Biochemist: The target is a sulfotransferase domain-containing protein from Thiolapillus sp.

Target sequence: MDSKSPKGILVTGAPRSGTSWVGRMLSLASDTNYLHEPLNNQFAVKTFHEEPFPYWFMYLSKDNQDAYLKKISRMIGLQPGPRISKKGKQIPVIKDPIAVFSSEWLANTYDLDVVFLVRHPGAVIKSILTLEWNTKPKIFFRQRPLMDAYLSEYEAELREYQNLDNKLAQAALMWKMIYHAAHIFQERNPNWIFMRHEDLCGDPVEKFSTIFSNIGLDFTEQIGQDIMDYSSSSNPVQPANHWDIRRNSRSNIDAWHNYFSRDQISEIRALVEPISSHYYQDNEWPLA

Starting minibinder: MSEFEKLKKNFKKFLEMIVDGNYYSKAQRKLAREGLKQLEKVKNEKELDKLIDDFFKELDKLNG

The two are predicted to dock like this:
Amino acid sequence: MDSKSPKGILVTGAPRSGTSWVGRMLSLASDTNYLHEPLNNQFAVKTFHEEPFPYWFMYLSKDNQDAYLKKISRMIGLQPGPRISKKGKQIPVIKDPIAVFSSEWLANTYDLDVVFLVRHPGAVIKSILTLEWNTKPKIFFRQRPLMDAYLSEYEAELREYQNLDNKLAQAALMWKMIYHAAHIFQERNPNWIFMRHEDLCGDPVEKFSTIFSNIGLDFTEQIGQDIMDYSSSSNPVQPANHWDIRRNSRSNIDAWHNYFSRDQISEIRALVEPISSHYYQDNEWPLA
Amino acid sequence: MSEFEKLKKNFKKFLEMIVDGNYYSKAQRKLAREGLKQLEKVKNEKELDKLIDDFFKELDKLNG
């Protein structure tokens, strides 16, 4: 009886990297409680009538936590400190891409397991441009503690692109800043689960089964079926075998290849290197 | 500061962050700019509650 006792779980990563999908799939486990983006100011204001956090991508540390600790604890329903399994207690599944730079603070303060999603910068940038999101670099350099902790070497680059009419580059820099910090988190936290969206889409039942096991959630036969059905519903073909699902999922993963010109793909890669090389090999970029 | 003034201040700050921030579509940012104009005209708690309720209904419709 050496199964891992489940702790609270943080599901994070860049926006548009599959955190909602992962959060929903983990919440299929019995005794879980799905918590939607508590560091997203929409919910702080809408649900709790709280003052919004002063920054998007809020960076929390021991230096600033006193102003936020009680508010965050109340919003997520957790007390600071080590988690002790108690009969009848629900396991929080906190899905929050806005909290990405606060991942270590959340995990350490509330004793959370972390599932950190990575998605190819081409796919993330395509999604951002299609949604017409504003991704101005000032969201980073206005937050001095974040800059000092992780991003100071990029300050000149961020300021250069702030006022340029280049939304592709600005979205690429957003990806770069997130995954520069994420790589540091990964090196510091070998027990965190870093999962590429593309790998998860390629074999969702197997990958989720492994994630469930690593974080101590029961992976029942019904959960496996539900995950399979959810993956199939995003695909117009309803194949009888696992191979067909993986192929169609791979086609959707690669859709950004045709969205960008060769010059745009080269520009994206130049902007996100060397950070992208931590997660994606040369053969995972379209040929120039 | 009264509860009305506190809520109005917090909602204004939230709308400003949508206009300036990431994670929101062009349509959602436009909705927030209109919300800021409407918020300037709000004089009491009843009007504020209606504006907030209407805003989040429209924002949710735009979340896709």
């Amino acid at each position: 009886m050496d199964s891992k006792s489940p702790k609270g779980i943080l599901v994070t990563g860049a926006p548009r990297s599959g955190t909602s999908w992962v959060g929903r799939m983990l919440s299929l486990a019995s005794d879980t409680n799905y918590l939607h983006e508590p560091l997203n100011n929409q919910f702080a204001v809408k649900t709790f009538h709280e003052e919004p956090f002063p920054y998007w991508f809020m960076y929390l540390s021991k230096d600033n936590q006193d102003a936020y600790l009680k508010k965050i604890s109340r919003m997520i329903g957790l007390q600071p400190g080590p988690r002790i399994s108690k009969k009848g207690k629900q396991i929080p599944v906190i899905k929050d891409p806005i909290a990405v730079f606060s991942s270590e603070w959340l995990a350490n303060t509330y004793d959370l397991d972390v599932v950190f999603l990575v998605r190819h910068p081409g796919a993330v940038i395509k999604s951002i441009l299609t949604l017409e999101w504003n991704t101005k670099p000032k969201i980073f350099f206005r937050q001095r503690p974040l800059m000092d902790a992780y991003l100071s070497e990029y300050e000149a680059e961020l300021r250069e692109y702030q006022n340029l009419d280049n939304k592709l580059a600005q979205a690429a820099l957003m990806w770069k800043m997130i995954y520069h910090a994420a790589h540091i988190f990964q090196e510091r936290n070998p027990n965190w689960i870093f999962m590429r969206h593309e790998d998860l889409c390629g074999d969702p039942v197997e990958k989720f089964s492994t994630i469930f096991s690593n974080i101590g959630l029961d992976f029942t036969e019904q959960i496996g079926q539900d995950i399979m059905d959810y993956s199939s519903s995003s695909n117009p073909v309803q194949p009888a075998n696992h191979w067909d699902i993986r192929r169609n999922s791979r086609s959707n993963i690669d859709a950004w290849h045709n969205y960008f010109s060769r010059d745009q793909i080269s520009e994206i890669r130049a902007l996100v290197e060397p950070i992208s090389s931590h997660y994606y090999q040369d053969n995972e970029w379209p040929l120039a | 500061m009264s509860e009305f003034e506190k809520l109005k201040k917090n909602f204004k700050k939230f709308l400003e962050m949508i206009v300036d921030g990431n994670y929101y579509s062009k349509a959602q940012r436009k909705l927030a700019r209109e919300g800021l104009k409407q918020l300037e005209k709000v004089k009491n708690e009843k009007e504020l509650d209606k504006l907030i309720d209407d805003f989040f209904k429209e924002l949710d419709k735009l979340n896709g």

Structural biologist: Every structure and every effect on binding here comes from computation rather than experiment.

Biochemist: The binder's L59, in helix 3, rests against target Q42. In which direction does L59E push predicted binding?

Structural biologist: Downward, and no reliable pose emerges. Glutamate probably makes a poor substitute for leucine's nonpolar packing surface.

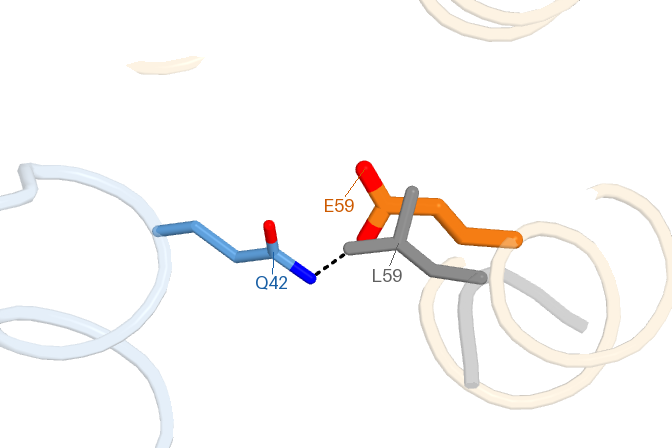
L59E beside target Q42, with the old side chain gray, the new one orange and target residues blue, as in all close-ups. Throughout, dashed lines are the polar contacts of just the one model drawn; the discussion ignores those that don't recur across predictions.

Biochemist: N10, in helix 1, touches target E51 and P52. How does N10K compare in predicted affinity with the reference, our best design so far?

Structural biologist: It falls far short, with no dependable placement. Lysine looks attractive beside a glutamate, but may be too long here.

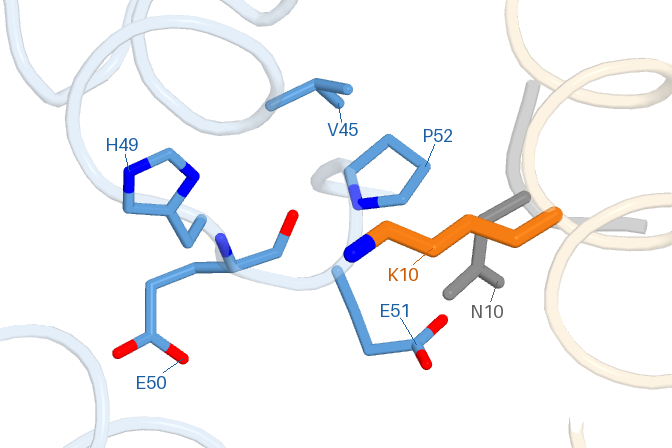
N10K with target H49, E50, E51 and P52.

Biochemist: In the binder's loop, N22 touches target T135 and I139, Y23 touches W133, and Y24 meets W56 and hydrogen-bonds to Q42. Does N22K/Y23F/Y24F outperform the reference?

Structural biologist: No, it is predicted to underperform, and its pose is uncertain. Phenylalanine cannot make Y24's hydroxyl bond, but any of the three replacements could be responsible.

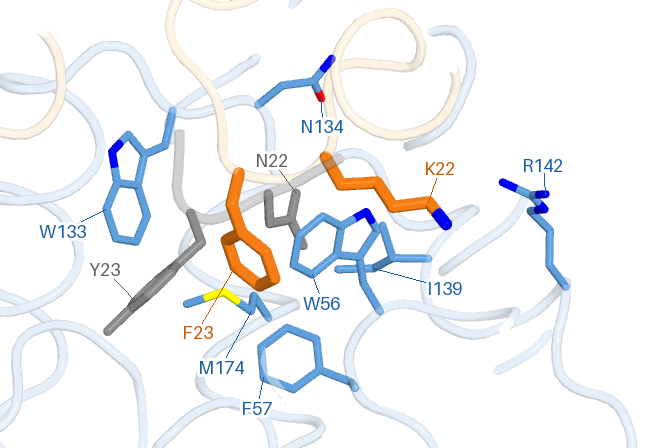
Y23F and N22K with target W56, W133, N134 and I139.

Biochemist: I18, in helix 1, has no steady target contact, while D60, in helix 3, forms a salt bridge with target K46. Is binding gained or reduced with I18R/D60T?

Structural biologist: Greatly reduced in the prediction, with no trustworthy pose. Threonine forfeits the salt bridge, and arginine might disturb the binder's own packing; I cannot separate the two.

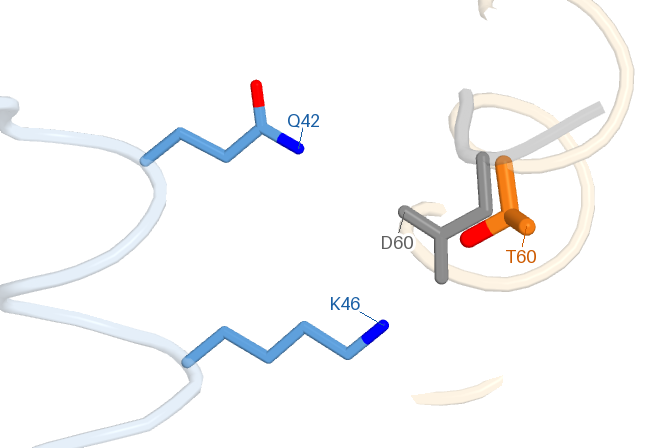
D60T with target Q42 and K46.

Biochemist: F14, in helix 1, lies against target N41, Q42 and V45. K26, in helix 2, grazes E132, and F56, in helix 3, meets Q42 and K46. Is the binder improved by F14I/K26R/F56S?

Structural biologist: It appears not; modelled binding worsens and the placement is unclear. Serine removes a broad packing surface, one possible cause among three.

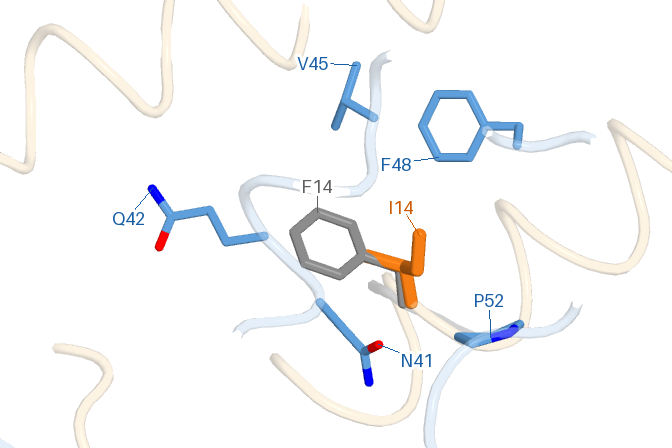
F14I with target N41, Q42 and V45.

Biochemist: Back to N10, against target E51 and P52. Which way does N10Q move predicted binding?

Structural biologist: Sharply downward, again without a convincing pose. Glutamine keeps the amide and adds just one carbon, so length seems the problem it shares with lysine.

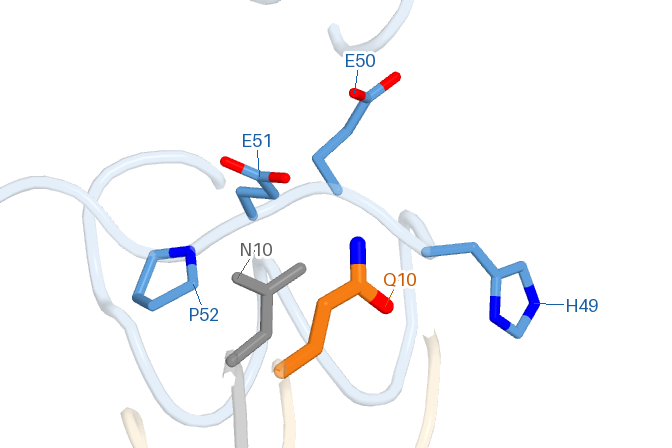
N10Q with target E50, E51 and P52.

Biochemist: N22 touches target T135 and I139, and L59 touches Q42. How does N22K/L59I compare with the reference?

Structural biologist: Its computed binding falls short, and the pose is unresolved. Lysine may dislike the partly nonpolar surroundings, or beta-branched isoleucine may suit the helix poorly. We still hold the starting design.

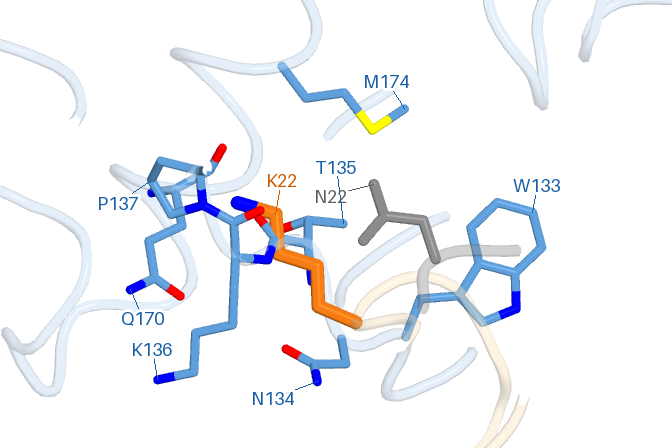
N22K, laid onto the earlier design's pose, with target N134, T135 and K136.

Biochemist: Loop residue S25 only brushes target L131, E132 and W133, and K26 brushes E132. Would S25N/K26R outperform the reference?

Structural biologist: Yes, it is predicted to, and it becomes the reference. N25 settles against E132, while R26 still only grazes it. The fuller contact may help, though neither replacement appears alone.

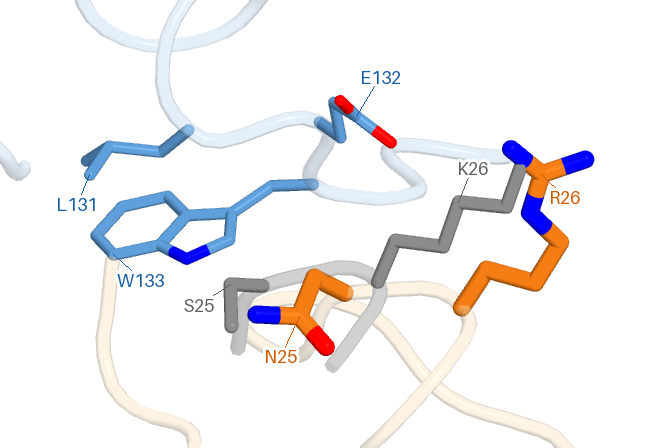
S25N and K26R with target L131, E132 and W133.

Biochemist: N22 now contacts target N134, T135 and I139, and hydrogen-bonds to K136's backbone. Is binding gained or reduced with N22F?

Structural biologist: Gained, by prediction, so we keep it. The ring reaches target P15, W56, F57, T135, I139 and M174. Filling this largely hydrophobic pocket apparently outweighs losing both that hydrogen bond and a backbone bond between binder Y23 and target N134.

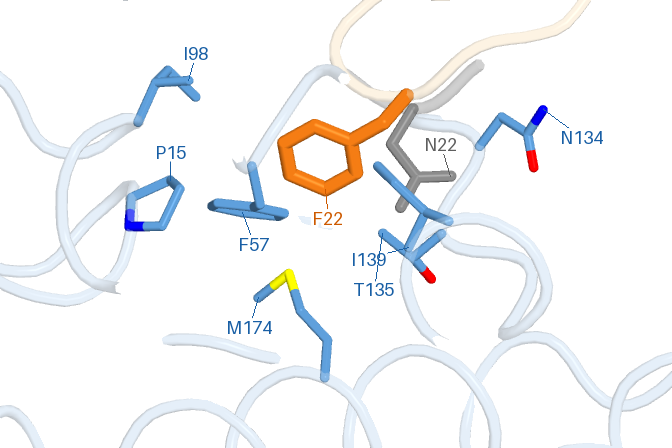
N22F with target P15, F57, T135, I139 and M174.

Biochemist: With F22 in that pocket, is the binder improved by F22I?

Structural biologist: It appears not; predicted binding hardly changes, so F22 stays. Isoleucine touches target F57, I98 and T135. Binder Y23 picks up target N40 and binder R29 picks up N134, while binder G21 loses its backbone bond to N134. These shifts may offset the smaller side chain.

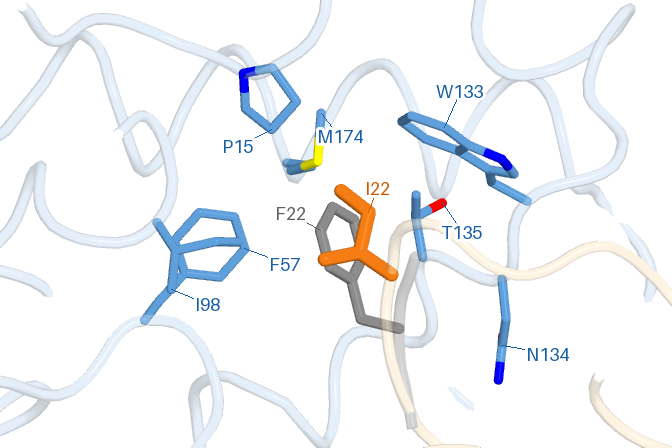
F22I with target F57, I98 and T135.

Biochemist: Y23 hydrogen-bonds to target E37, touches I98 and W133, and bonds to W133 through its backbone. In which direction does Y23L push predicted binding?

Structural biologist: Upward, giving a new reference. Leucine gives up E37 and I98, keeps both interactions with W133, and restores the backbone-to-backbone bond with target N134. A smaller side chain may let the loop seat better.

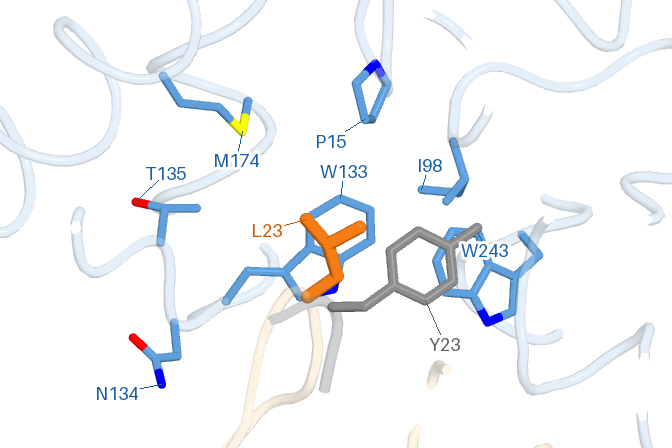
Y23L with target I98, W133 and N134.

Biochemist: F14 lies against target N41, Q42 and V45. How does F14L compare with the reference?

Structural biologist: It comes out ahead in predicted affinity and is carried forward. Leucine touches the same three residues, so the contacts don't explain the gain.

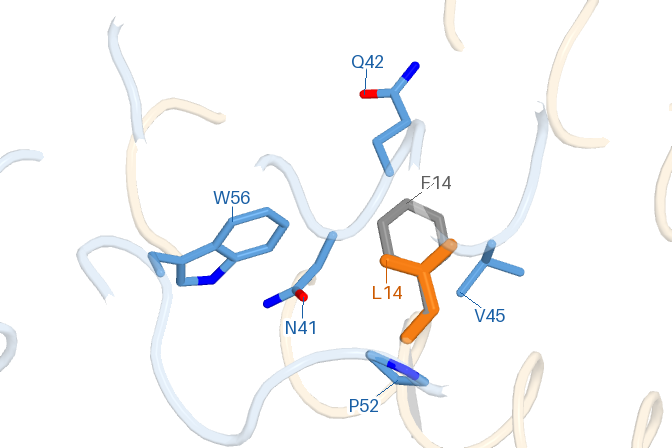
F14L with target N41, Q42 and V45.

Biochemist: F22 currently contacts target W56, F57, T135, I139 and M174. Does F22Y outperform the reference?

Structural biologist: No, predicted performance is on par, and we retain F22. Tyrosine keeps only W56 and I139. The site seems to tolerate different bulky, largely nonpolar side chains without rewarding a hydroxyl.

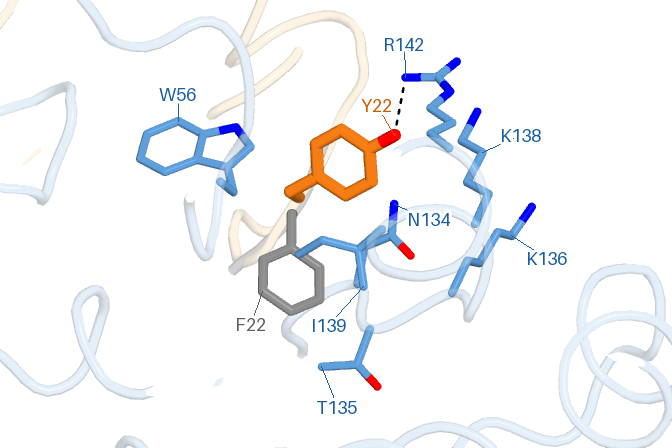
F22Y with target W56, T135 and I139.

Biochemist: N10 touches target E51 and P52. K13, also in helix 1, touches P52 and forms a salt bridge with E51. I52, in helix 3, has no steady target contact. Is binding gained or reduced with N10A/K13Q/I52M?

Structural biologist: Gained, according to the model, and all three stay. A10 lightly touches target V45, E50, E51 and P52; Q13 keeps P52 without the salt bridge; M52 grazes V45. Binder L7, F11 and M17 gain packing on target H49, V45 and P52, respectively. Alanine may let helix 1 sit closer, consistent with the lysine and glutamine results, but no single replacement can take the credit.

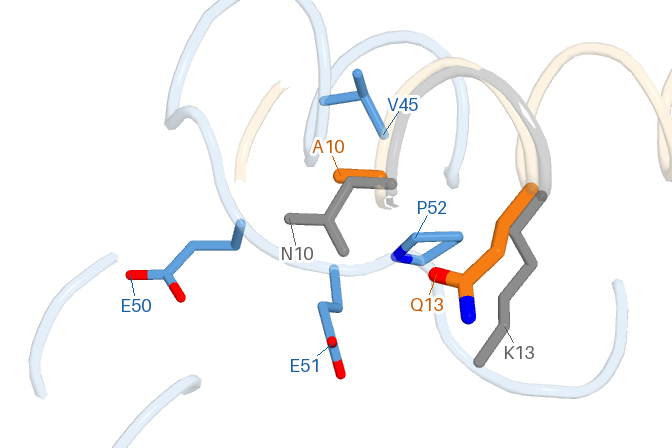
N10A and K13Q with target V45, E50, E51 and P52.

Biochemist: Which design is best overall?

Structural biologist: That last variant, which combines N10A/K13Q/F14L/N22F/Y23L/S25N/K26R/I52M. It has a confidently modelled interface and far better predicted binding than the start.

Final sequence: MSEFEKLKKAFKQLLEMIVDGFLYNRAQRKLAREGLKQLEKVKNEKELDKLMDDFFKELDKLNG

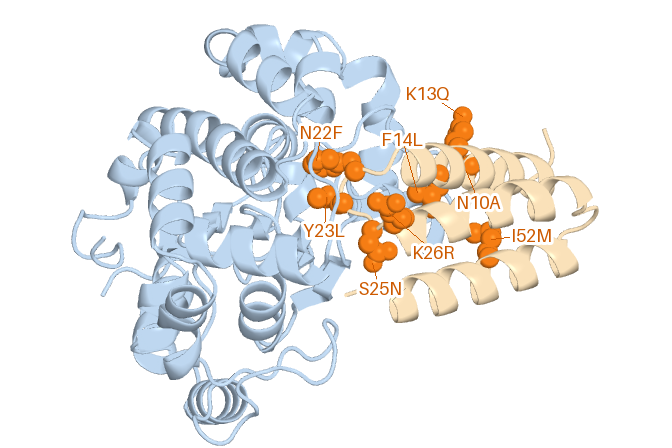
The final complex, target pale blue and binder pale orange, with side chains that differ from the start as orange spheres.

Biochemist: What does this target want from a binder?

Structural biologist: The predictions favor nonpolar packing from helix 1, with L7, F11, L14 and M17 covering the target's surface around N41, V45, H49 and P52. At position 14, leucine beats phenylalanine. Binder D20 pairs its negative charge with target K138 and R142, while binder F56 and L59 rest against target Q42.

In the binder's loop, they favor a bulky hydrophobic residue at 22, near target F57 and I139, and leucine at 23 against W133. Binder Y24 hydrogen-bonds to target Q42, N25 meets E132, and the backbones of G21, L23 and Y24 bond to N134.

The predictions argue against lysine or glutamine at binder position 10, where a small residue seems preferable, and against glutamate at 59. Lysine at 22 and the loss of Y24, F56 or D60 are also suspect, though those appear only alongside other replacements.